The starting design is a 64-residue helical minibinder that lays its second and third helices against an anti-sigma regulatory factor (a Ser/Thr protein kinase) from Sedimentibacter. No binding was measured; all structures and outcomes here are computed predictions.

Target: MTENFLKRYSFNIAANDFINAGKASSAIKGNLKSMGINAHIVRRIAIISYEAEINIVIHSLGGQLHCDLYHDRIVITSNDVGPGINDIEMAMTEGFSTAPESVRELGFGAGMGLPNMKKYSDDFKITSGSNGTEIVITIFL

Starting binder: MTFEEVAEEFKELAREYEGIDPEFAEEMKRALREARSYLESGISESRVRRYLASYQRFYRGLFD

The binder's third helix runs across the target's Phe18, Ile58, Tyr50 and Ile47, while its second helix meets the target's Arg43, Met112 and Val103. Substitutions are always in the binder, and each mutant is compared with the parent, the best design so far.

## Mutant 1

Q: Does Leu62→Glu disrupt the binder's association with the target?

A: Yes, predicted association is disrupted, and the parent stays. Leu62, late in helix 3, rests on the target's Ile47. With glutamate, the binder cannot be placed reliably, probably because a charge suits this nonpolar surface poorly.

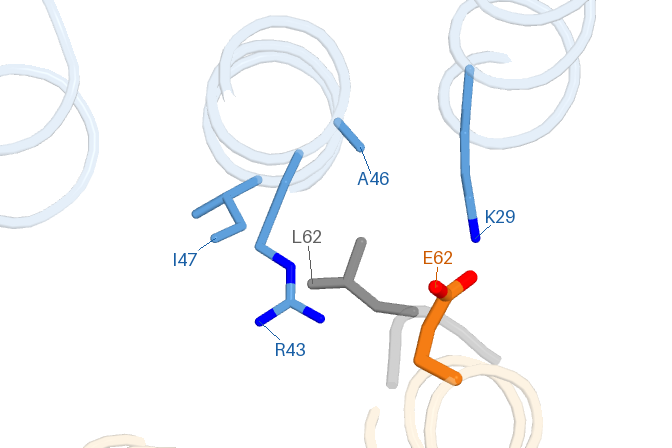
Leu62→Glu overlaid on the parent's pose near the target's Arg43 and Ile47, with the old side chain gray, the new one orange and target residues blue. These views use one predicted model apiece and draw its polar contacts as dashes; the text goes by what most predictions agree on, which may be fewer bonds.

## Mutant 2

Q: Should I prioritize Phe58→Lys when choosing which binders to make?

A: No, predicted binding falls, so it is set aside. Phe58 in helix 3 covers the target's Ala46, Ile47 and Tyr50. The lysine mutant's pose is uncertain, but a flexible, charged chain is likely a poor replacement for a ring on this hydrophobic patch.

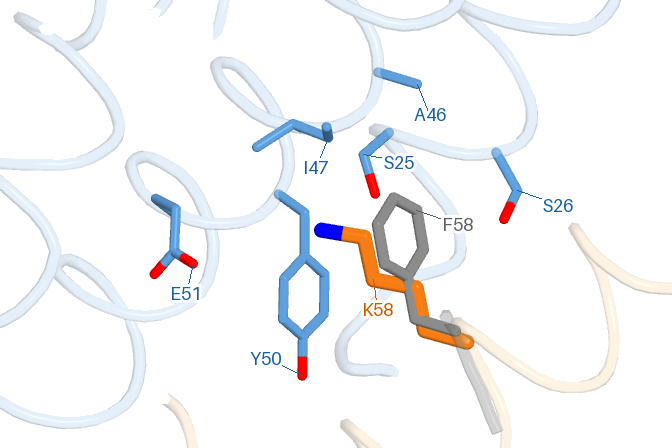
Phe58→Lys overlaid on the parent's pose near the target's Ala46, Ile47 and Tyr50.

## Mutant 3

Q: Will Glu23→Trp let the binder engage the target more strongly?

A: No, about as strongly in the prediction, and the parent stays. Glu23 in helix 2 forms a salt bridge with the target's Arg43, which tryptophan cannot do. The mutant has no dependable pose, so whether anything compensates is unclear.

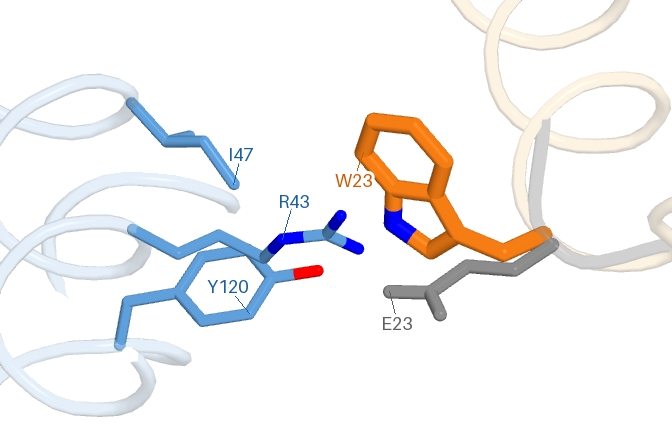
Glu23→Trp overlaid on the parent's pose near the target's Arg43, Ile47 and Tyr120.

## Mutant 4

Q: Does Tyr55→Arg disrupt association?

A: No, predicted association is promoted, and this becomes the parent. Tyr55 in helix 3 offers only a backbone hydrogen bond to the target's Tyr50. Arginine keeps it, lies against the target's Tyr50 and Met112, and forms a salt bridge with its Glu51. A long chain with a positive tip seems to suit nonpolar surface beside an acid, even though the binder's Tyr38 leaves Met112.

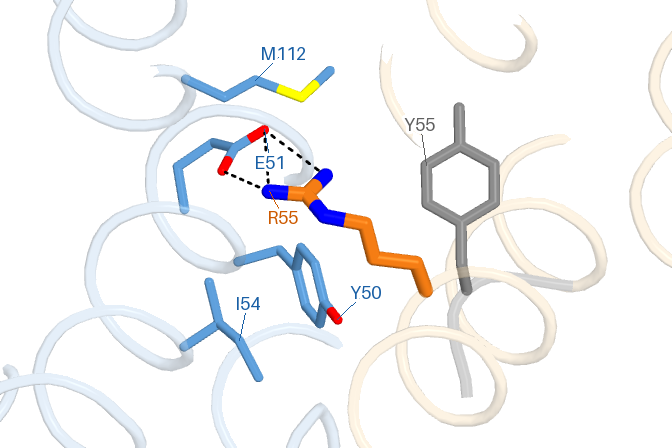
Tyr55→Arg with the target's Tyr50, Glu51 and Met112.

## Mutant 5

Q: Is Arg47→Trp worth prioritizing?

A: Not particularly; predicted binding is about unchanged, and the parent stays. Arg47, early in helix 3, touches the target's Phe18 and Phe108 and hydrogen-bonds to its Asn16 and Ile58 backbone. Tryptophan gives up those bonds and lies against the target's Phe18, Ile58 and Val103. The pose shifts, and the binder's Tyr38 and Ser41 lose contacts, so gains and losses may cancel.

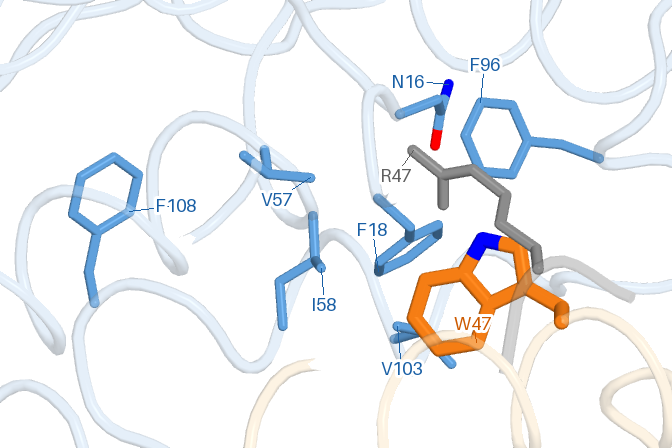
Arg47→Trp with the target's Asn16, Phe18, Ile58 and Val103.

## Mutant 6

Q: Will Glu27→Asp/Phe63→Leu strengthen engagement?

A: Yes, engagement is predicted to be stronger, and both substitutions are carried forward. Glu27 in helix 2 contacts the target's Met112 and Asn116 but sits near its like-charged Glu51. The shorter aspartate instead pairs with the target's Lys119. At the end of helix 3, Leu63 loses the contact Phe63 has with the target's Arg43. Better charge pairing is a plausible cause, but the two changes cannot be separated.

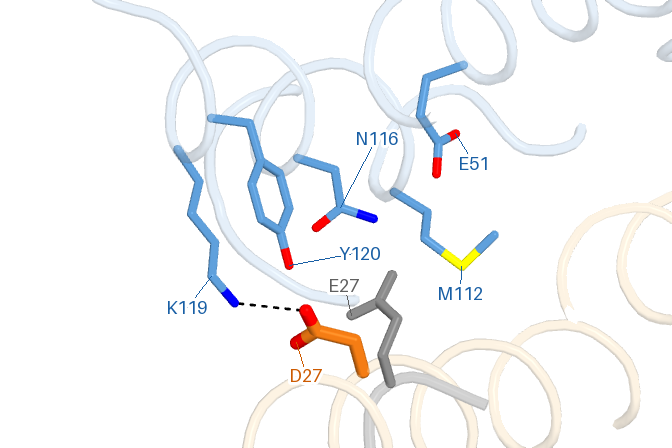
Glu27→Asp with the target's Glu51, Asn116 and Lys119.

## Mutant 7

Q: Does Arg57→Glu disrupt association?

A: Yes, the model predicts weaker association, so arginine stays. Arg57 in helix 3 donates a hydrogen bond to the backbone of the target's Phe18. Glutamate cannot act as that donor and finds no lasting contact, which probably explains the loss.

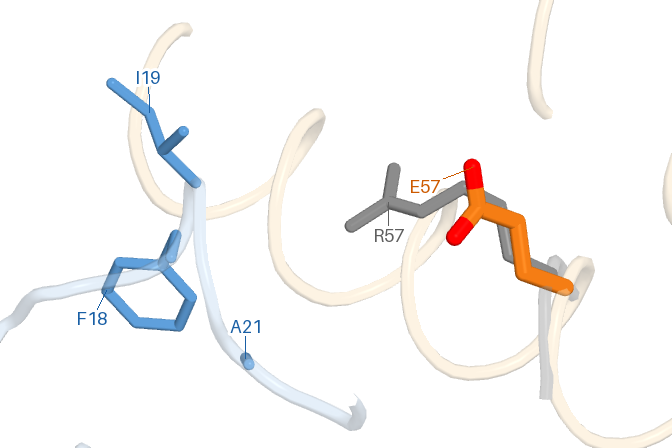
Arg57→Glu with the target's Phe18, Ile19 and Ala21.

## Mutant 8

Q: Should I prioritize Ala31→Ile/Glu34→Asp?

A: There is no particular reason to; computed binding is about level, and neither is kept. In helix 2, Ile31 loses the contact Ala31 has with the target's Met112. Glu34 only grazes the target, whereas Asp34 rests on its Thr98. The binder also gains contacts with the target's Tyr120 and loses those with its Gly109, perhaps an even trade.

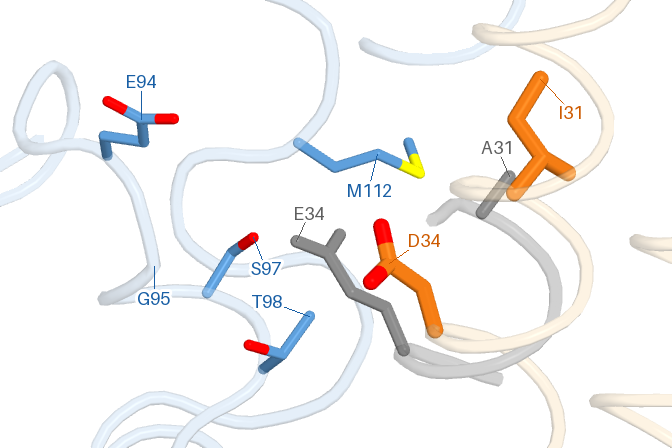
Ala31→Ile/Glu34→Asp with the target's Glu94, Thr98 and Met112.

## Mutant 9

Q: Will Phe24→Ile let the binder engage more strongly?

A: Yes, more strongly in the prediction, making this the parent. Both side chains sit in helix 2 against the target's Ile47. The binder's Glu23 and Asp27 now reach the target's Tyr120, although its Arg30 nears the target's like-charged Lys119. Isoleucine may let the helix seat better, but mutant 8 reaches Tyr120 without benefit, so those contacts are an incomplete explanation.

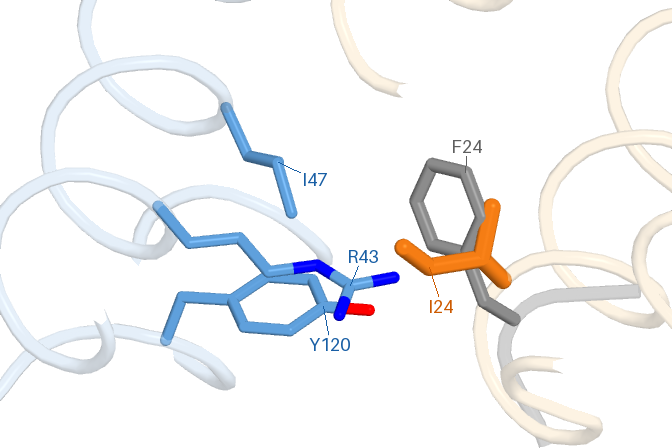
Phe24→Ile with the target's Arg43, Ile47 and Tyr120.

## Mutant 10

Q: Does Ser54→Val disrupt association?

A: Yes, predicted association is severely disrupted, and serine stays. Ser54 in helix 3 hydrogen-bonds to the target's Tyr50 through both backbone and side chain. Valine trades these bonds for packing against the target's Phe18, Ala21 and Tyr50, and the binder's Tyr51 loses the target's Ile54. The site appears to need something small and polar.

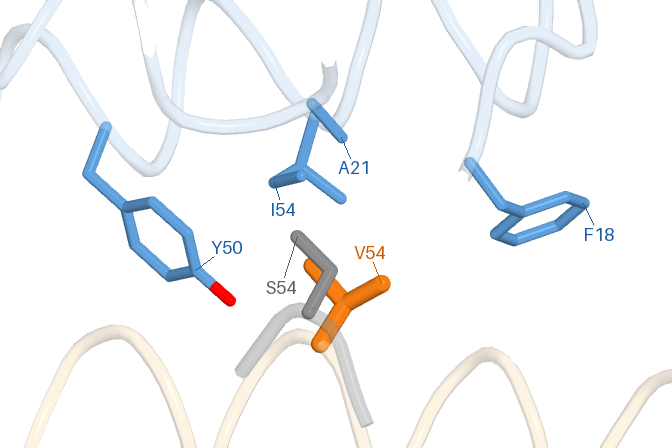
Ser54→Val with the target's Phe18, Ala21 and Tyr50.

## Mutant 11

Q: Does Asp27→Ser deserve priority?

A: No, binding is predicted to fall, and aspartate stays. Asp27 touches the target's Met112, pairs with its Lys119 and hydrogen-bonds to its Tyr120. Serine manages only a hydrogen bond to the target's Asn116, and other helix 2 contacts fall away. This suggests that a well-placed negative charge helps hold the helix down.

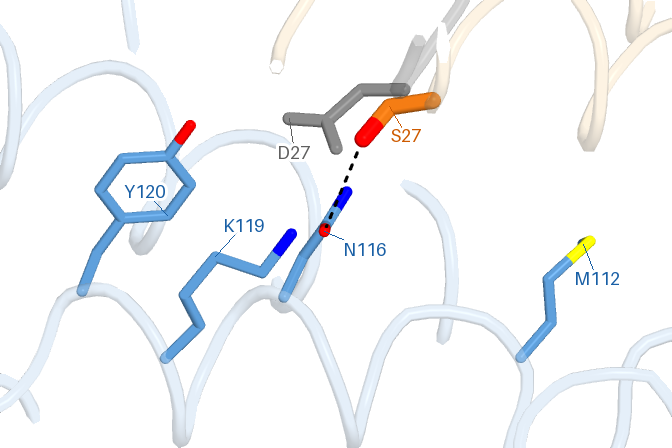
Asp27→Ser with the target's Asn116, Lys119 and Tyr120.

## Mutant 12

Q: Will Tyr38→Ile strengthen engagement?

A: No, modelled engagement is about as strong, and the parent stays. Either side chain, late in helix 2, rests on the target's Phe108, so the ring seems dispensable. The binder's Glu34 loses the target's Gly111 and Met112 at little apparent cost.

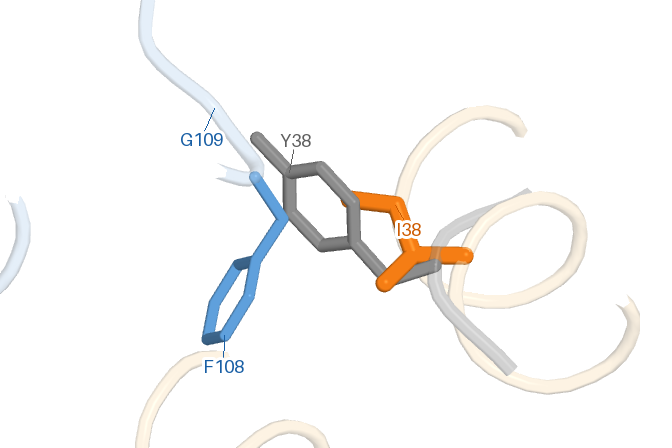
Tyr38→Ile near the target's Phe108 and Gly109, with the parent overlaid on the mutant's pose.

## Mutant 13

Q: Does Ile24→Phe/Gly61→Glu disrupt association?

A: Yes, predicted association weakens, and neither is kept. Phe24 still touches the target's Ile47, and Glu61 in helix 3 keeps the backbone hydrogen bond to the target's Lys29. However, the binder's Glu23 and Asp27 lose the target's Tyr120. This mirrors mutant 9 and points to phenylalanine, though Glu61 may contribute.

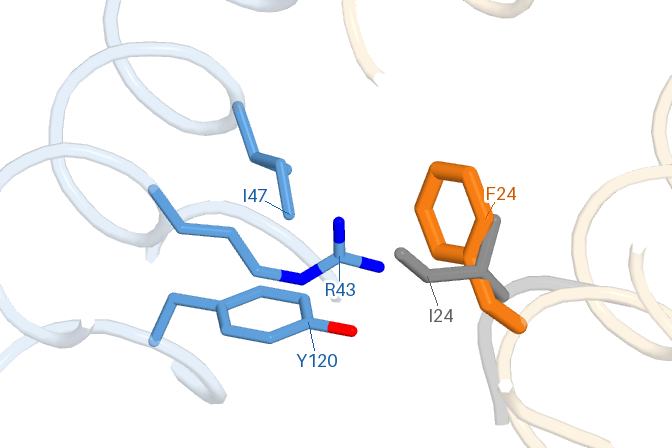
Ile24→Phe with the target's Arg43, Ile47 and Tyr120.

## Mutant 14

Q: Should I prioritize Ile24→Leu/Arg57→Phe?

A: No, predicted binding drops, and the parent stays. Leu24 preserves contact with the target's Ile47, but Phe57 loses the hydrogen bond to the target's Phe18 backbone and gains nothing stable. Mutant 7 makes that loss the likelier cause, although leucine is not tested alone.

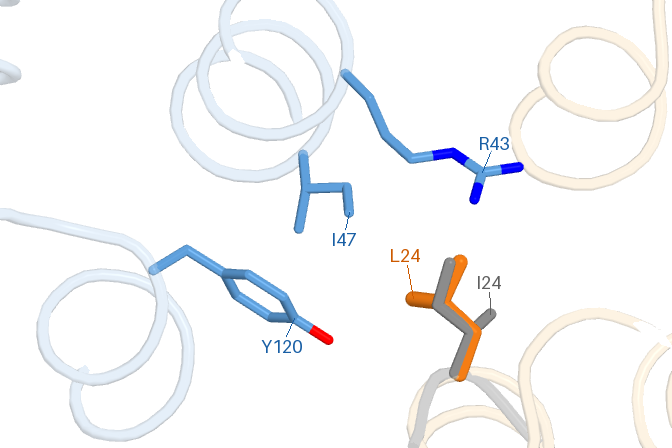
Ile24→Leu with the target's Arg43, Ile47 and Tyr120.

## Mutant 15

Q: Will Tyr38→Ile/Ser41→Asn let the binder engage more strongly?

A: No, it is expected to engage about as strongly, and neither is kept. Ile38 retains the target's Phe108 and adds its Met112. Ser41 has no lasting contact, and Asn41 only brushes the target's Val103. The binder's Arg47 and Tyr51 gain contacts while Glu34 loses some. With mutant 12, this suggests a tolerant end to helix 2.

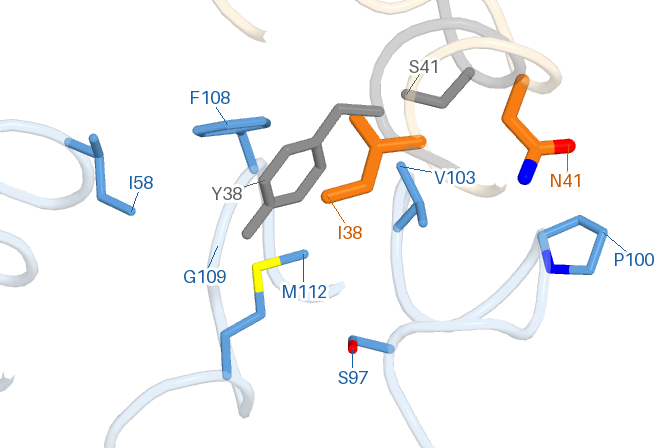
Tyr38→Ile/Ser41→Asn with the target's Val103, Phe108 and Met112.

## Mutant 16

Q: On the current parent, does Arg47→Trp disrupt association?

A: No, predicted association is promoted, and tryptophan is carried forward. Here Arg47 hydrogen-bonds to the target's Asn16 and touches its Phe108. Tryptophan keeps the Asn16 bond and spreads over the target's Phe18, Ile58 and Val103, while the binder lets go of Phe108. In mutant 5 the same substitution loses that bond and shifts the pose. Intervening substitutions may now let the ring supply both packing and a hydrogen bond, so a neutral change can be worth retesting on a new parent.

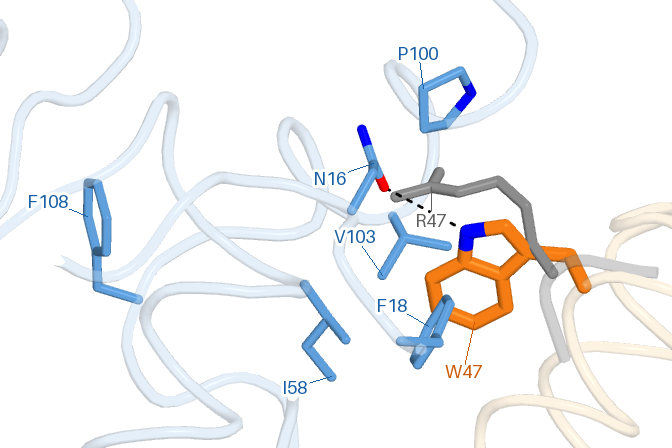
Arg47→Trp with the target's Asn16, Phe18, Ile58 and Val103.

## Mutant 17

Q: Should I prioritize Arg55→Glu?

A: No, predicted binding falls sharply, and arginine stays. Glutamate keeps the target's Tyr50, even adding a hydrogen bond, but loses its Met112 and puts a negative charge beside its Glu51. Repulsion replacing a salt bridge is the likely cause, consistent with positive arginine outperforming neutral tyrosine here.

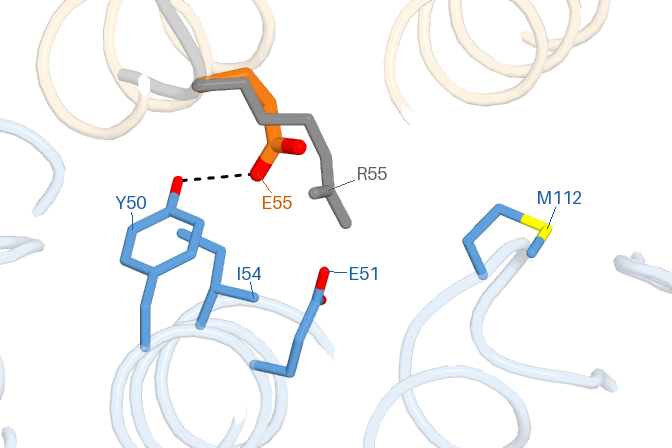
Arg55→Glu with the target's Tyr50, Glu51 and Met112.

## Mutant 18

Q: Will Ser54→Phe strengthen engagement?

A: No, the binder is predicted to engage far less strongly, and serine stays. The ring touches the target's Phe18, Ala21, Gly22, Tyr50 and Ile54, but serine's hydrogen bonds to Tyr50 vanish, along with several contacts elsewhere. As with valine, extra packing apparently cannot repay the lost bonds and probable crowding.

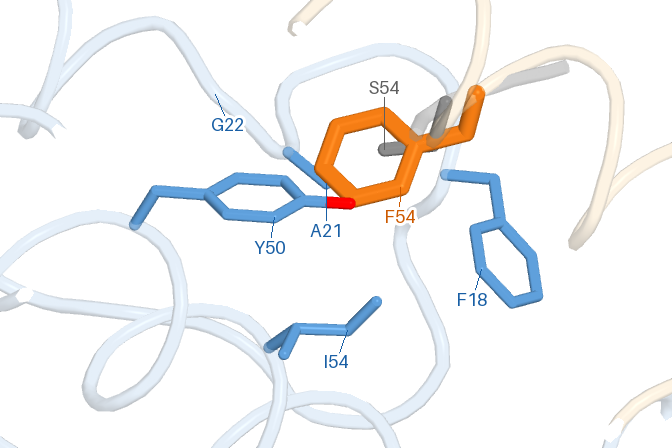
Ser54→Phe with the target's Phe18, Ala21, Gly22, Tyr50 and Ile54.

## What the target wants

The best design is mutant 16, carrying Phe24→Ile/Glu27→Asp/Arg47→Trp/Tyr55→Arg/Phe63→Leu. Its interface is modelled confidently, and its predicted binding is far better than the starting design's.

Final binder: MTFEEVAEEFKELAREYEGIDPEIAEDMKRALREARSYLESGISESWVRRYLASRQRFYRGLLD

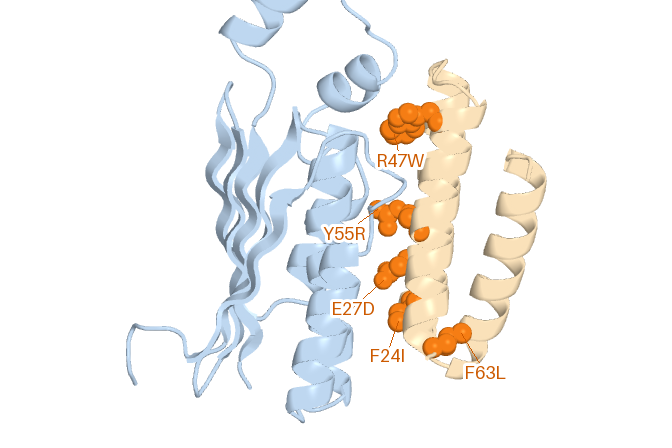
The final complex, with the target pale blue, the binder pale orange and side chains that differ from the start as orange spheres.

On binder helix 3, the predictions favor hydrophobic Phe58 and Leu62 over the target's Ile47 patch, small polar Ser54 at its Tyr50, positive Arg55 beside its Glu51, and a donor such as Arg57 for its Phe18 backbone. Trp47 suits the target's Phe18, Ile58 and Val103, apparently when it can also bond to Asn16.

On binder helix 2, they favor compact, nonpolar Ile24 against the target's Ile47 and acidic Asp27 facing its Lys119 and Tyr120. Binder positions 38 and 41 look tolerant, and Leu63 has no demonstrated benefit of its own.

The predictions argue against charged replacements at binder positions 58 and 62, acids at 55 and 57, loss of the charge at 27, and larger nonpolar side chains at 54, even when they touch more of the target.